# Mutating a nanobody against Pyrobaculum aerophilum MoaC

Target, the probable cyclic pyranopterin monophosphate synthase MoaC: MIVDISKKPDVFRYARASANADVKKCNTAVAAKAATVASRYLPFLHPLPLSATAWCKDGKFYVEGIAHWQTGVEMDVLFGVLVGLLGSGAVKIENLRVEIKQKQTTPPIIENVNTSEAPITREGDLVASAYGRMKVVNLDIVKNPVEKGHPIYAAQTAAALNAKRLCELLGGPCPSVQHFKIEIITSDSVEVRTFIKARDITPAPEALFSAGVALLTIWDMIKKYEKDENGQYPYTYISELHLD

Starting nanobody: EVQLVESGGGLVQPGGSLTLSCAASGFTFSSYWLAWYRQAPGKKRELVAGISSGGSTLYMKSVKGRFTISRDNAKNSVYLQMNSLRAEDTAVYYCAAEYGDSYIDYWGQGTLVTVSS

The predicted pose of the binder on its target:
């Protein structure tokens, strides 16, 4: 279910997300663009008119966003970081998190930064596997239906669909998916493993993307239960996301 | 001005029962998601139970089958019936209200529940 927001007022919504990754050149243009279309990929996310900016500093990748709208922008900027890092050639991503989210009656200030693009190379095996782990406060909620649906089943479906859609965001040659598998388990955290076979071109970025989308779909479905009293996510984040 | 006012807390013996009430004013109560949270000393605040505007309920595993959340939109009130109380249920209980899928819009001040012999 996409939650009813019809009675919410428009206010300025701001969020900044970040992750650690070791990349040679940052694709901030792809990250900013991906954030603006995140609701097309995360199935329960409300569409909104997002302005987004991305940058890299000291081994961290950042996306921030603003909208004058009915819903927050934290899931959109998280998605922007994920896609931006994949567009930058990342094979290991750590600590994908919301640094801050705010709502306010006056426009927040966001910096103009230069955008950059990096070509995506598709060298590697035609079989790829990825692993991801997300820390959550309310693990029991992940295991049960919520008002949006069942978090795990929704994540499996969203991941399978998105395994074929990363090229829409990155461009370039696209793998033809011949097989996709996903396993989601709940231990002391939410863990995901994806497996992809593809024709002609490595699906390694798609293995990471589908794992990240699975975790972000779960996060989006449970996010009201994960917030602290100040509306922040101090204990909810994707701690690791990497190729096997 | 928005208010959420909890009442009904107190001292109760293990195995006992208690009903918490939360009276709301200053917003369109019937459209909001309502919940009870609790915070034990030295612990983070945790969800106990929630109820949607449509009446769908959610319970944490630790309270399911013992606690019942309900709402009365005519009285702008949300309730928590607590049965089979245990020492580990000792906490300050908070009423919470949220509209949409954002974050808690309003918190109550809390009411103390102590389960002790």
């Amino acid at each position: 279910m996409i939650v009813d927001i019809s009675k919410k007022p428009d206010v300025f919504r701001y969020a900044r997300a970040s992750a650690n990754a070791d990349v040679k050149k940052c694709n901030t243009a792809v990250a900013a663009k991906a954030a603006t279309v995140a609701s097309r990929y995360l199935p329960f996310l409300h569409p909104l008119p997002l302005s987004a900016t991305a940058w890299c500093k000291d081994g961290k990748f950042y996306v921030e966003g603003i909208a004058h709208w009915q819903t927050g922008v934290e899931m959109d900027v998280l998605f922007g970081v994920l896609v931006g890092l994949l567009g930058s050639g990342a094979v290991k991503i750590e600590n994908l998190r919301v640094e801050i989210k705010q709502k306010q009656t006056t426009p927040p200030i966001i910096e103009n930064v230069n955008t950059s693009e990096a070509p995506i190379t598709r060298e590697g095996d035609l079989v790829a596997s990825a692993y991801g782990r997300m820390k959550v406060v309310n693990l029991d909620i992940v295991k049960n239906p919520v008002e949006k649906g069942h978090p795990i089943y929704a994540a499996q479906t969203a991941a399978a669909l998105n395994a074929k859609r990363l090229c829409e965001l990155l461009g370039g040659p696209c793998p033809s998916v011949q097989h996709f598998k996903i396993e989601i388990i709940t231990s002391d955290s939410v863990e995901v493993r994806t497996f992809i076979k593809a024709r002609d071109i490595t699906p390694a970025p798609e293995a990471l993307f589908s794992a990240g989308v699975a975790l972000l779909t779960i996060w989006d479905m449970i996010k009201k239960y994960e917030k602290d009293e100040n509306g922040q996510y101090p204990y909810t984040y994707i701690s690791e996301l990497h190729l096997d | 001005e928005v208010q959420l006012v909890e009442s009904g807390g107190g001292l109760v013996q293990p195995g006992g029962s208690l009903t918490l009430s939360c009276a709301a004013s200053g917003f369109t109560f019937s459209s909001y998601w309502l919940a009870w949270y609790r915070q034990a000393p030295g612990k983070k605040r945790e969800l106990v139970a929630g109820i949607s505007s449509g009446g769908s309920t959610l319970y944490m595993k630790s309270v399911k089958g013992r606690f019942t959340i309900s709402r009365d939109n005519a009285k702008n009130s949300v309730y928590l019936q607590m049965n089979s109380l245990r020492a580990e249920d000792t906490a300050v209980y908070y009423c919470a209200a949220e509209y949409g899928d954002s974050y808690i819009d309003y918190w109550g001040q809390g009411t103390l529940v102590t389960v002790s012999s």

The site on the target combined an N-terminal loop (V3 to K8), strand residues R13 and K101 to K103, a stretch from N138 to K148, and a helix and loop from D220 to Y235. It was rich in lysines, with acidic and hydrophobic residues among them.

Every structure and binding outcome here was computed, not measured. Numbering is sequential along each chain, and residues belong to the binder unless marked as the target's. Each step mutated the parent, the best design up to that point.

## Step 1: W33->Y and G100->L

According to the structural model, W33->Y in CDR1 with G100->L in CDR3 decreased binding. Neither design could be placed reliably on the target, so contacts offered no explanation. The starting nanobody remained the parent.

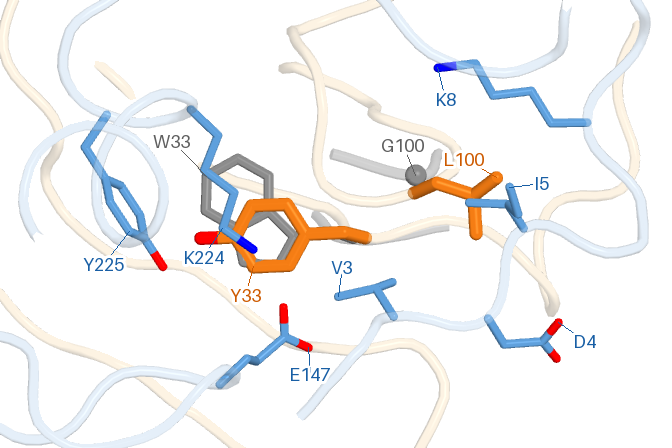
W33->Y and G100->L near target V3, D4, K224 and Y225, with old side chains gray, new ones orange and target residues blue. Dashes in these pictures mark polar contacts in a single prediction; the discussion ignores those that don't recur across predictions.

## Step 2: L58->F and K61->D

Following L58->F in CDR2 and K61->D in the framework, the nanobody was predicted to bind more strongly. A credible pose emerged, with F58 against target I141 and Y225, a hydrophobic patch suited to a nonpolar ring. D61 lay against target D140 despite their like charges. Both mutations were kept.

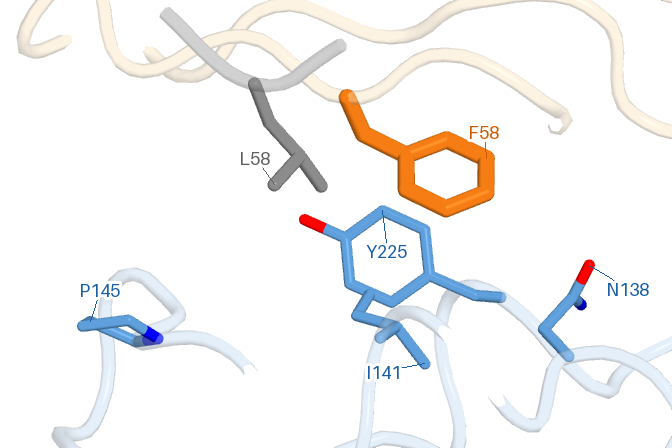
L58->F with target N138, I141, P145 and Y225.

## Step 3: W33->D, G50->Y and F58->V

The model flagged W33->D, G50->Y and F58->V as probably tighter than the parent. W33 had rested on target K224 and Y225. Now Y50 in CDR2 covered them, where glycine had made no lasting contact, and D33 formed a salt bridge with that lysine. V58 retained the hydrophobic patch, and S52 gained a hydrogen bond to target E147.

These gains apparently outweighed three lost CDR3 interactions and the closeness of D33 to the acidic target E147. All three mutations were carried forward.

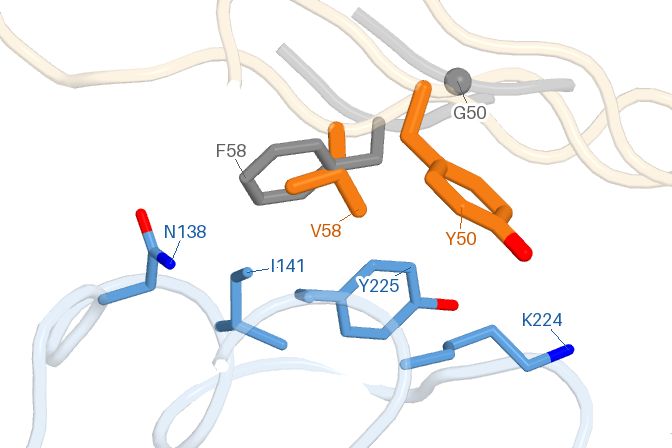
F58->V and G50->Y with target N138, I141, K224 and Y225.

## Step 4: D33->A and Y50->W

D33->A with Y50->W amounted to a large downgrade in predicted binding. Alanine could not form the salt bridge to target K224, tryptophan enlarged the ring that had covered target K224 and Y225, and the pose became uncertain. Either change could have been responsible, and both were dropped.

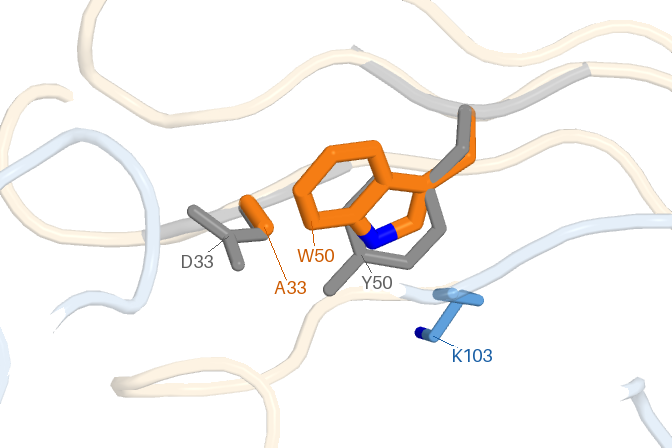
D33->A and Y50->W near target K103, with the old binder laid onto the new pose.

## Step 5: D33->W, Y50->G and S56->Y

D33->W, Y50->G and S56->Y, applied to the parent, yielded a slightly looser binder in the model. W33 took over from Y50 on target K224 and Y225, without the salt bridge, and Y99 lost a backbone hydrogen bond to target K8. In CDR2, Y56 newly reached target P145 to E147, perhaps compensating in part. The parent stood.

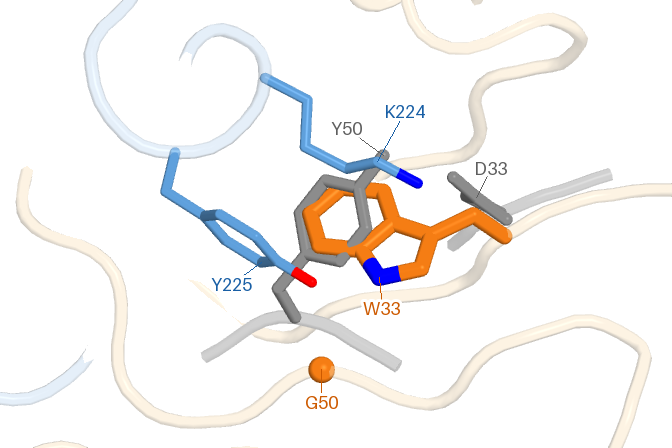
D33->W and Y50->G with target K224 and Y225.

## Step 6: V58->Y

According to the model, V58->Y alone greatly decreased binding. Valine had fitted against target I141 and Y225, whereas tyrosine left no dependable pose. Phenylalanine had been accommodated before Y50 arrived, so the extra hydroxyl or limited room may have been the problem. V58 stayed.

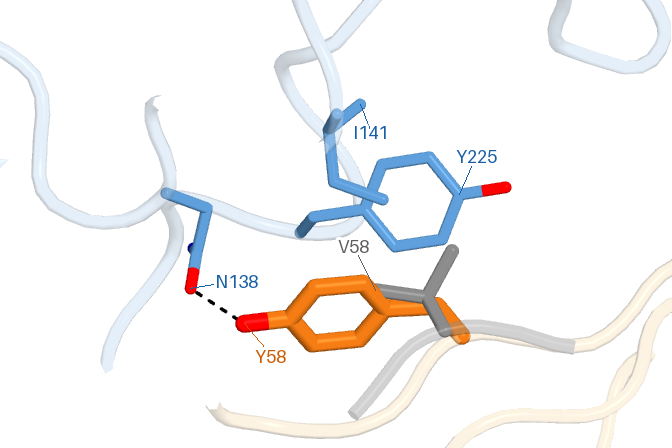
V58->Y with target N138, I141 and Y225.

## Step 7: D61->K, G100->N and S102->D

Following D61->K, G100->N and S102->D, predicted binding was far stronger. In CDR3, S102 had bonded only through its backbone, but D102 formed salt bridges with target K8, R13 and K103, a basic cluster well suited to a carboxylate. N100 leaned on target V3 and hydrogen-bonded to the backbone of target D4, while K61 removed the like-charge pairing with target D140. All three were kept, their separate shares unresolved.

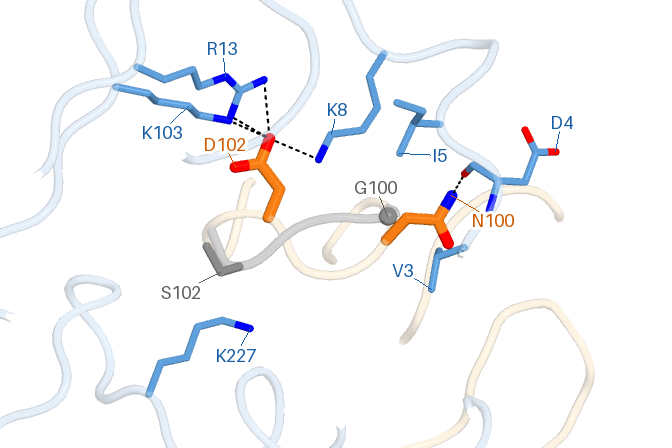
S102->D and G100->N with target V3, D4, K8, R13 and K103.

## Step 8: S31->Y and N100->G

S31->Y with N100->G was flagged by the model as probably tighter. In CDR1, Y31 lay against target K7, which serine had only grazed. G100 gave up the asparagine's hydrogen bond, but its neighbours Y99 and D101 settled onto target I5 and V3 respectively, possibly because glycine let the loop adjust. This became the parent.

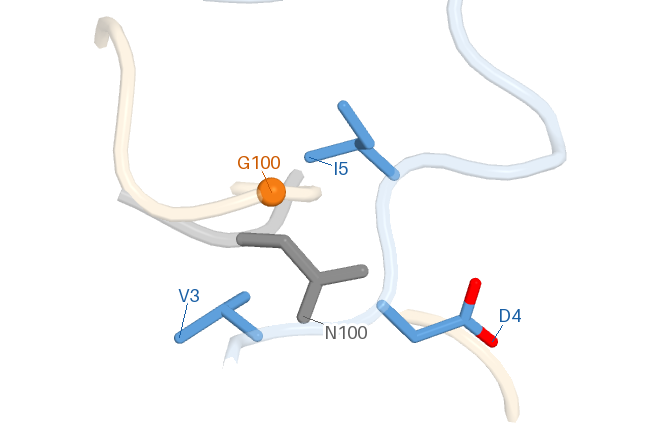
N100->G with target V3, D4 and I5.

## Step 9: Y50->V, V58->W, Y99->Q and D102->Y

Together, Y50->V, V58->W, Y99->Q and D102->Y were a severe downgrade to modelled binding. They removed the rings covering target K224 and Y225 and the target's N-terminal loop, added bulk at position 58, and erased the charge paired with target K8 and R13. With no reliable pose, blame could not be divided, and all four were discarded.

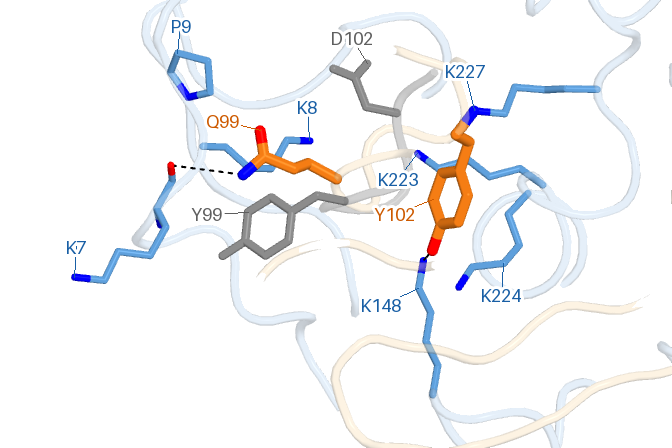
D102->Y and Y99->Q with target K7, K8, K148, K223, K224 and K227.

## Step 10: Y31->S, S56->N, T57->I, A97->T and D101->E

Y31->S, S56->N, T57->I, A97->T and D101->E, applied together, yielded a binder predicted to be tighter. In CDR3, D101 had formed a salt bridge with target K148. E101 also bridged to target K223, presumably through its longer reach, although it approached the acidic target D220.

N56 rested on target V146 and E147, bonding to the latter's backbone, and S31 hydrogen-bonded to target K7. I57 and T97 made no persistent contact. All five were carried forward.

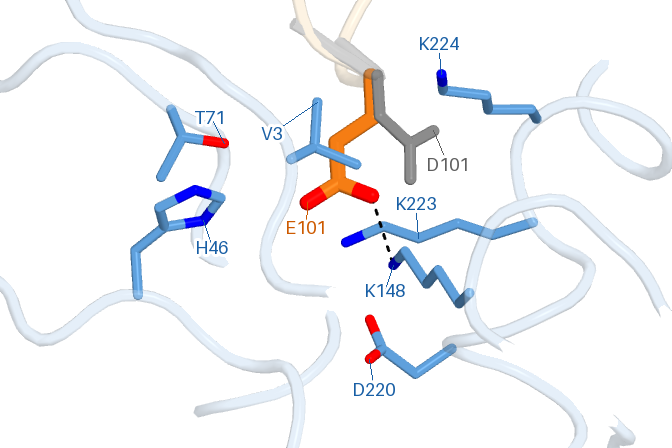
D101->E with target V3, K148, D220, K223 and K224.

## Step 11: T97->A and E101->Y

According to the model, T97->A with E101->Y sharply decreased binding. Y101 preserved the packing and hydrogen-bonded to target E147 and K224, but the salt bridges vanished, as did hydrogen bonds from S31 and N56. Position 97 remained out of contact, so losing the negative charge among lysines seemed the likelier cause. Neither mutation was kept.

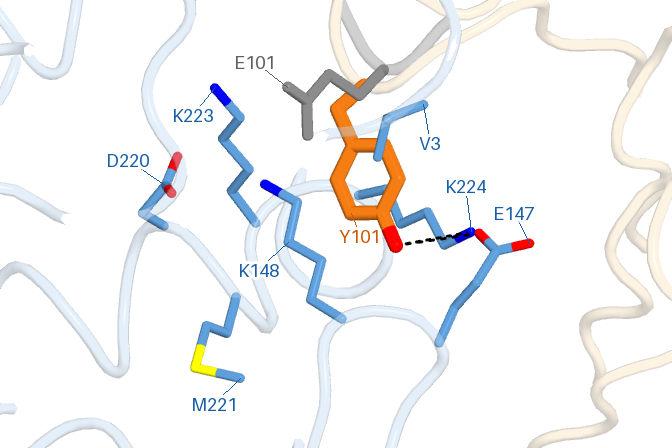
E101->Y with target V3, E147, K148, K223 and K224.

## Step 12: Y99->Q, I104->Y and D105->Q

Following Y99->Q, I104->Y and D105->Q in CDR3, the nanobody was expected to bind far more weakly. Y99 had stretched along target D4 to K8, packing and hydrogen-bonding, whereas Q99 held only a backbone bond to target K8. Q105 traded a salt bridge with that lysine for contact with target K103. Y104 bonded to the backbone of target K224, but the pose shifted and S31 and S52 lost their hydrogen bonds. The parent was retained.

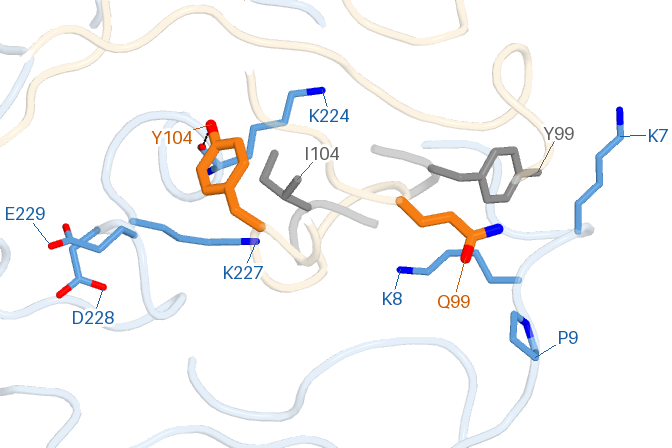
Y99->Q and I104->Y with target K7, K8, K224 and K227.

## Step 13: S52->T and T97->A

S52->T with T97->A came out as probably indistinguishable from the parent in predicted binding. T52 touched target E147 without the serine's hydrogen bond, and K64 lost its salt bridge to target D140, so neither interaction appeared essential. The tolerance of A97 also pointed to E101->Y as the cause in step 11. The parent was unchanged.

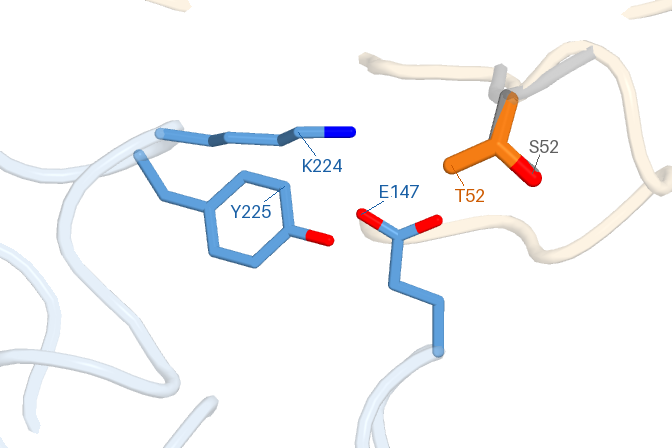
S52->T with target E147, K224 and Y225.

## Step 14: Y50->W, K61->Q and T97->A

Y50->W, K61->Q and T97->A made for a slight downgrade in computed binding. W50 covered target K224 and Y225 as tyrosine had, and Q61 met target D140, but Y99 lost its hydrogen bond to target S6. The mild effect suggested that D33->A had mattered in step 4, although the parents differed. These mutations were not kept.

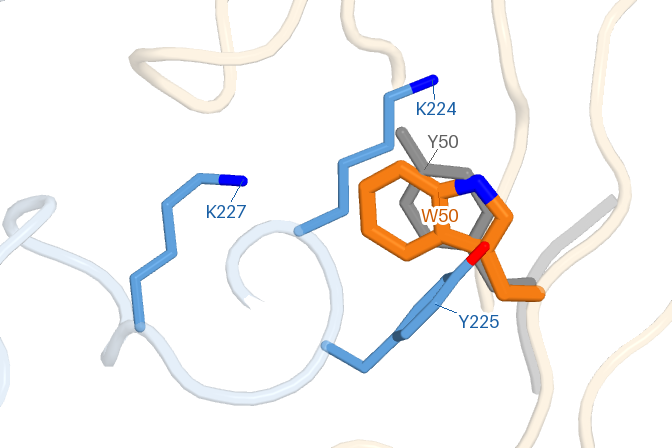
Y50->W with target K224, Y225 and K227.

## The final design

The best design came from step 10 and was predicted to bind far better than the starting nanobody.

Final sequence: EVQLVESGGGLVQPGGSLTLSCAASGFTFSSYDLAWYRQAPGKKRELVAYISSGGNIVYMKSVKGRFTISRDNAKNSVYLQMNSLRAEDTAVYYCATEYGEDYIDYWGQGTLVTVSS

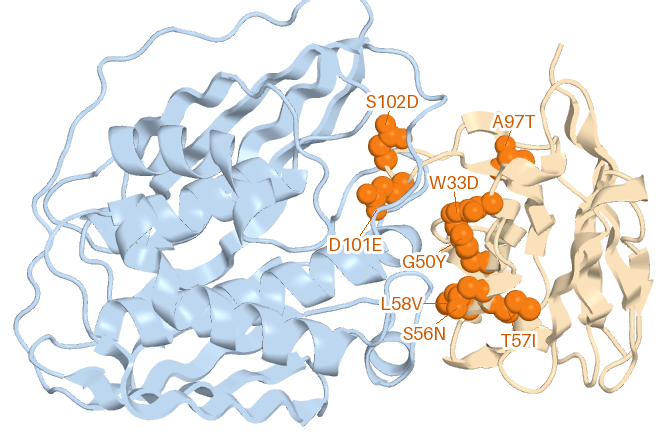
The whole final complex, with the target pale blue, the binder pale orange and side chains that differ from the start as orange spheres.

## What this target wants

The predictions favored acidic side chains facing the target's basic residues: D33 at target K224, E101 at target K148 and K223, D102 at target K8 and R13, and D105 at target K8. They also favored tyrosine at 99 along the target's N-terminal loop, an aromatic ring at 50 over target K224 and Y225, and a compact valine at 58 against target I141 and Y225. Y103 lay along target K101 to K103 but was never varied.

Positions 52 and 97 appeared tolerant of small substitutions. The designs that fared worst in the model had put tyrosine or tryptophan at 58, or removed interface carboxylates, sometimes along with the Y99 ring. Those were the changes to avoid, though only V58->Y was tested alone.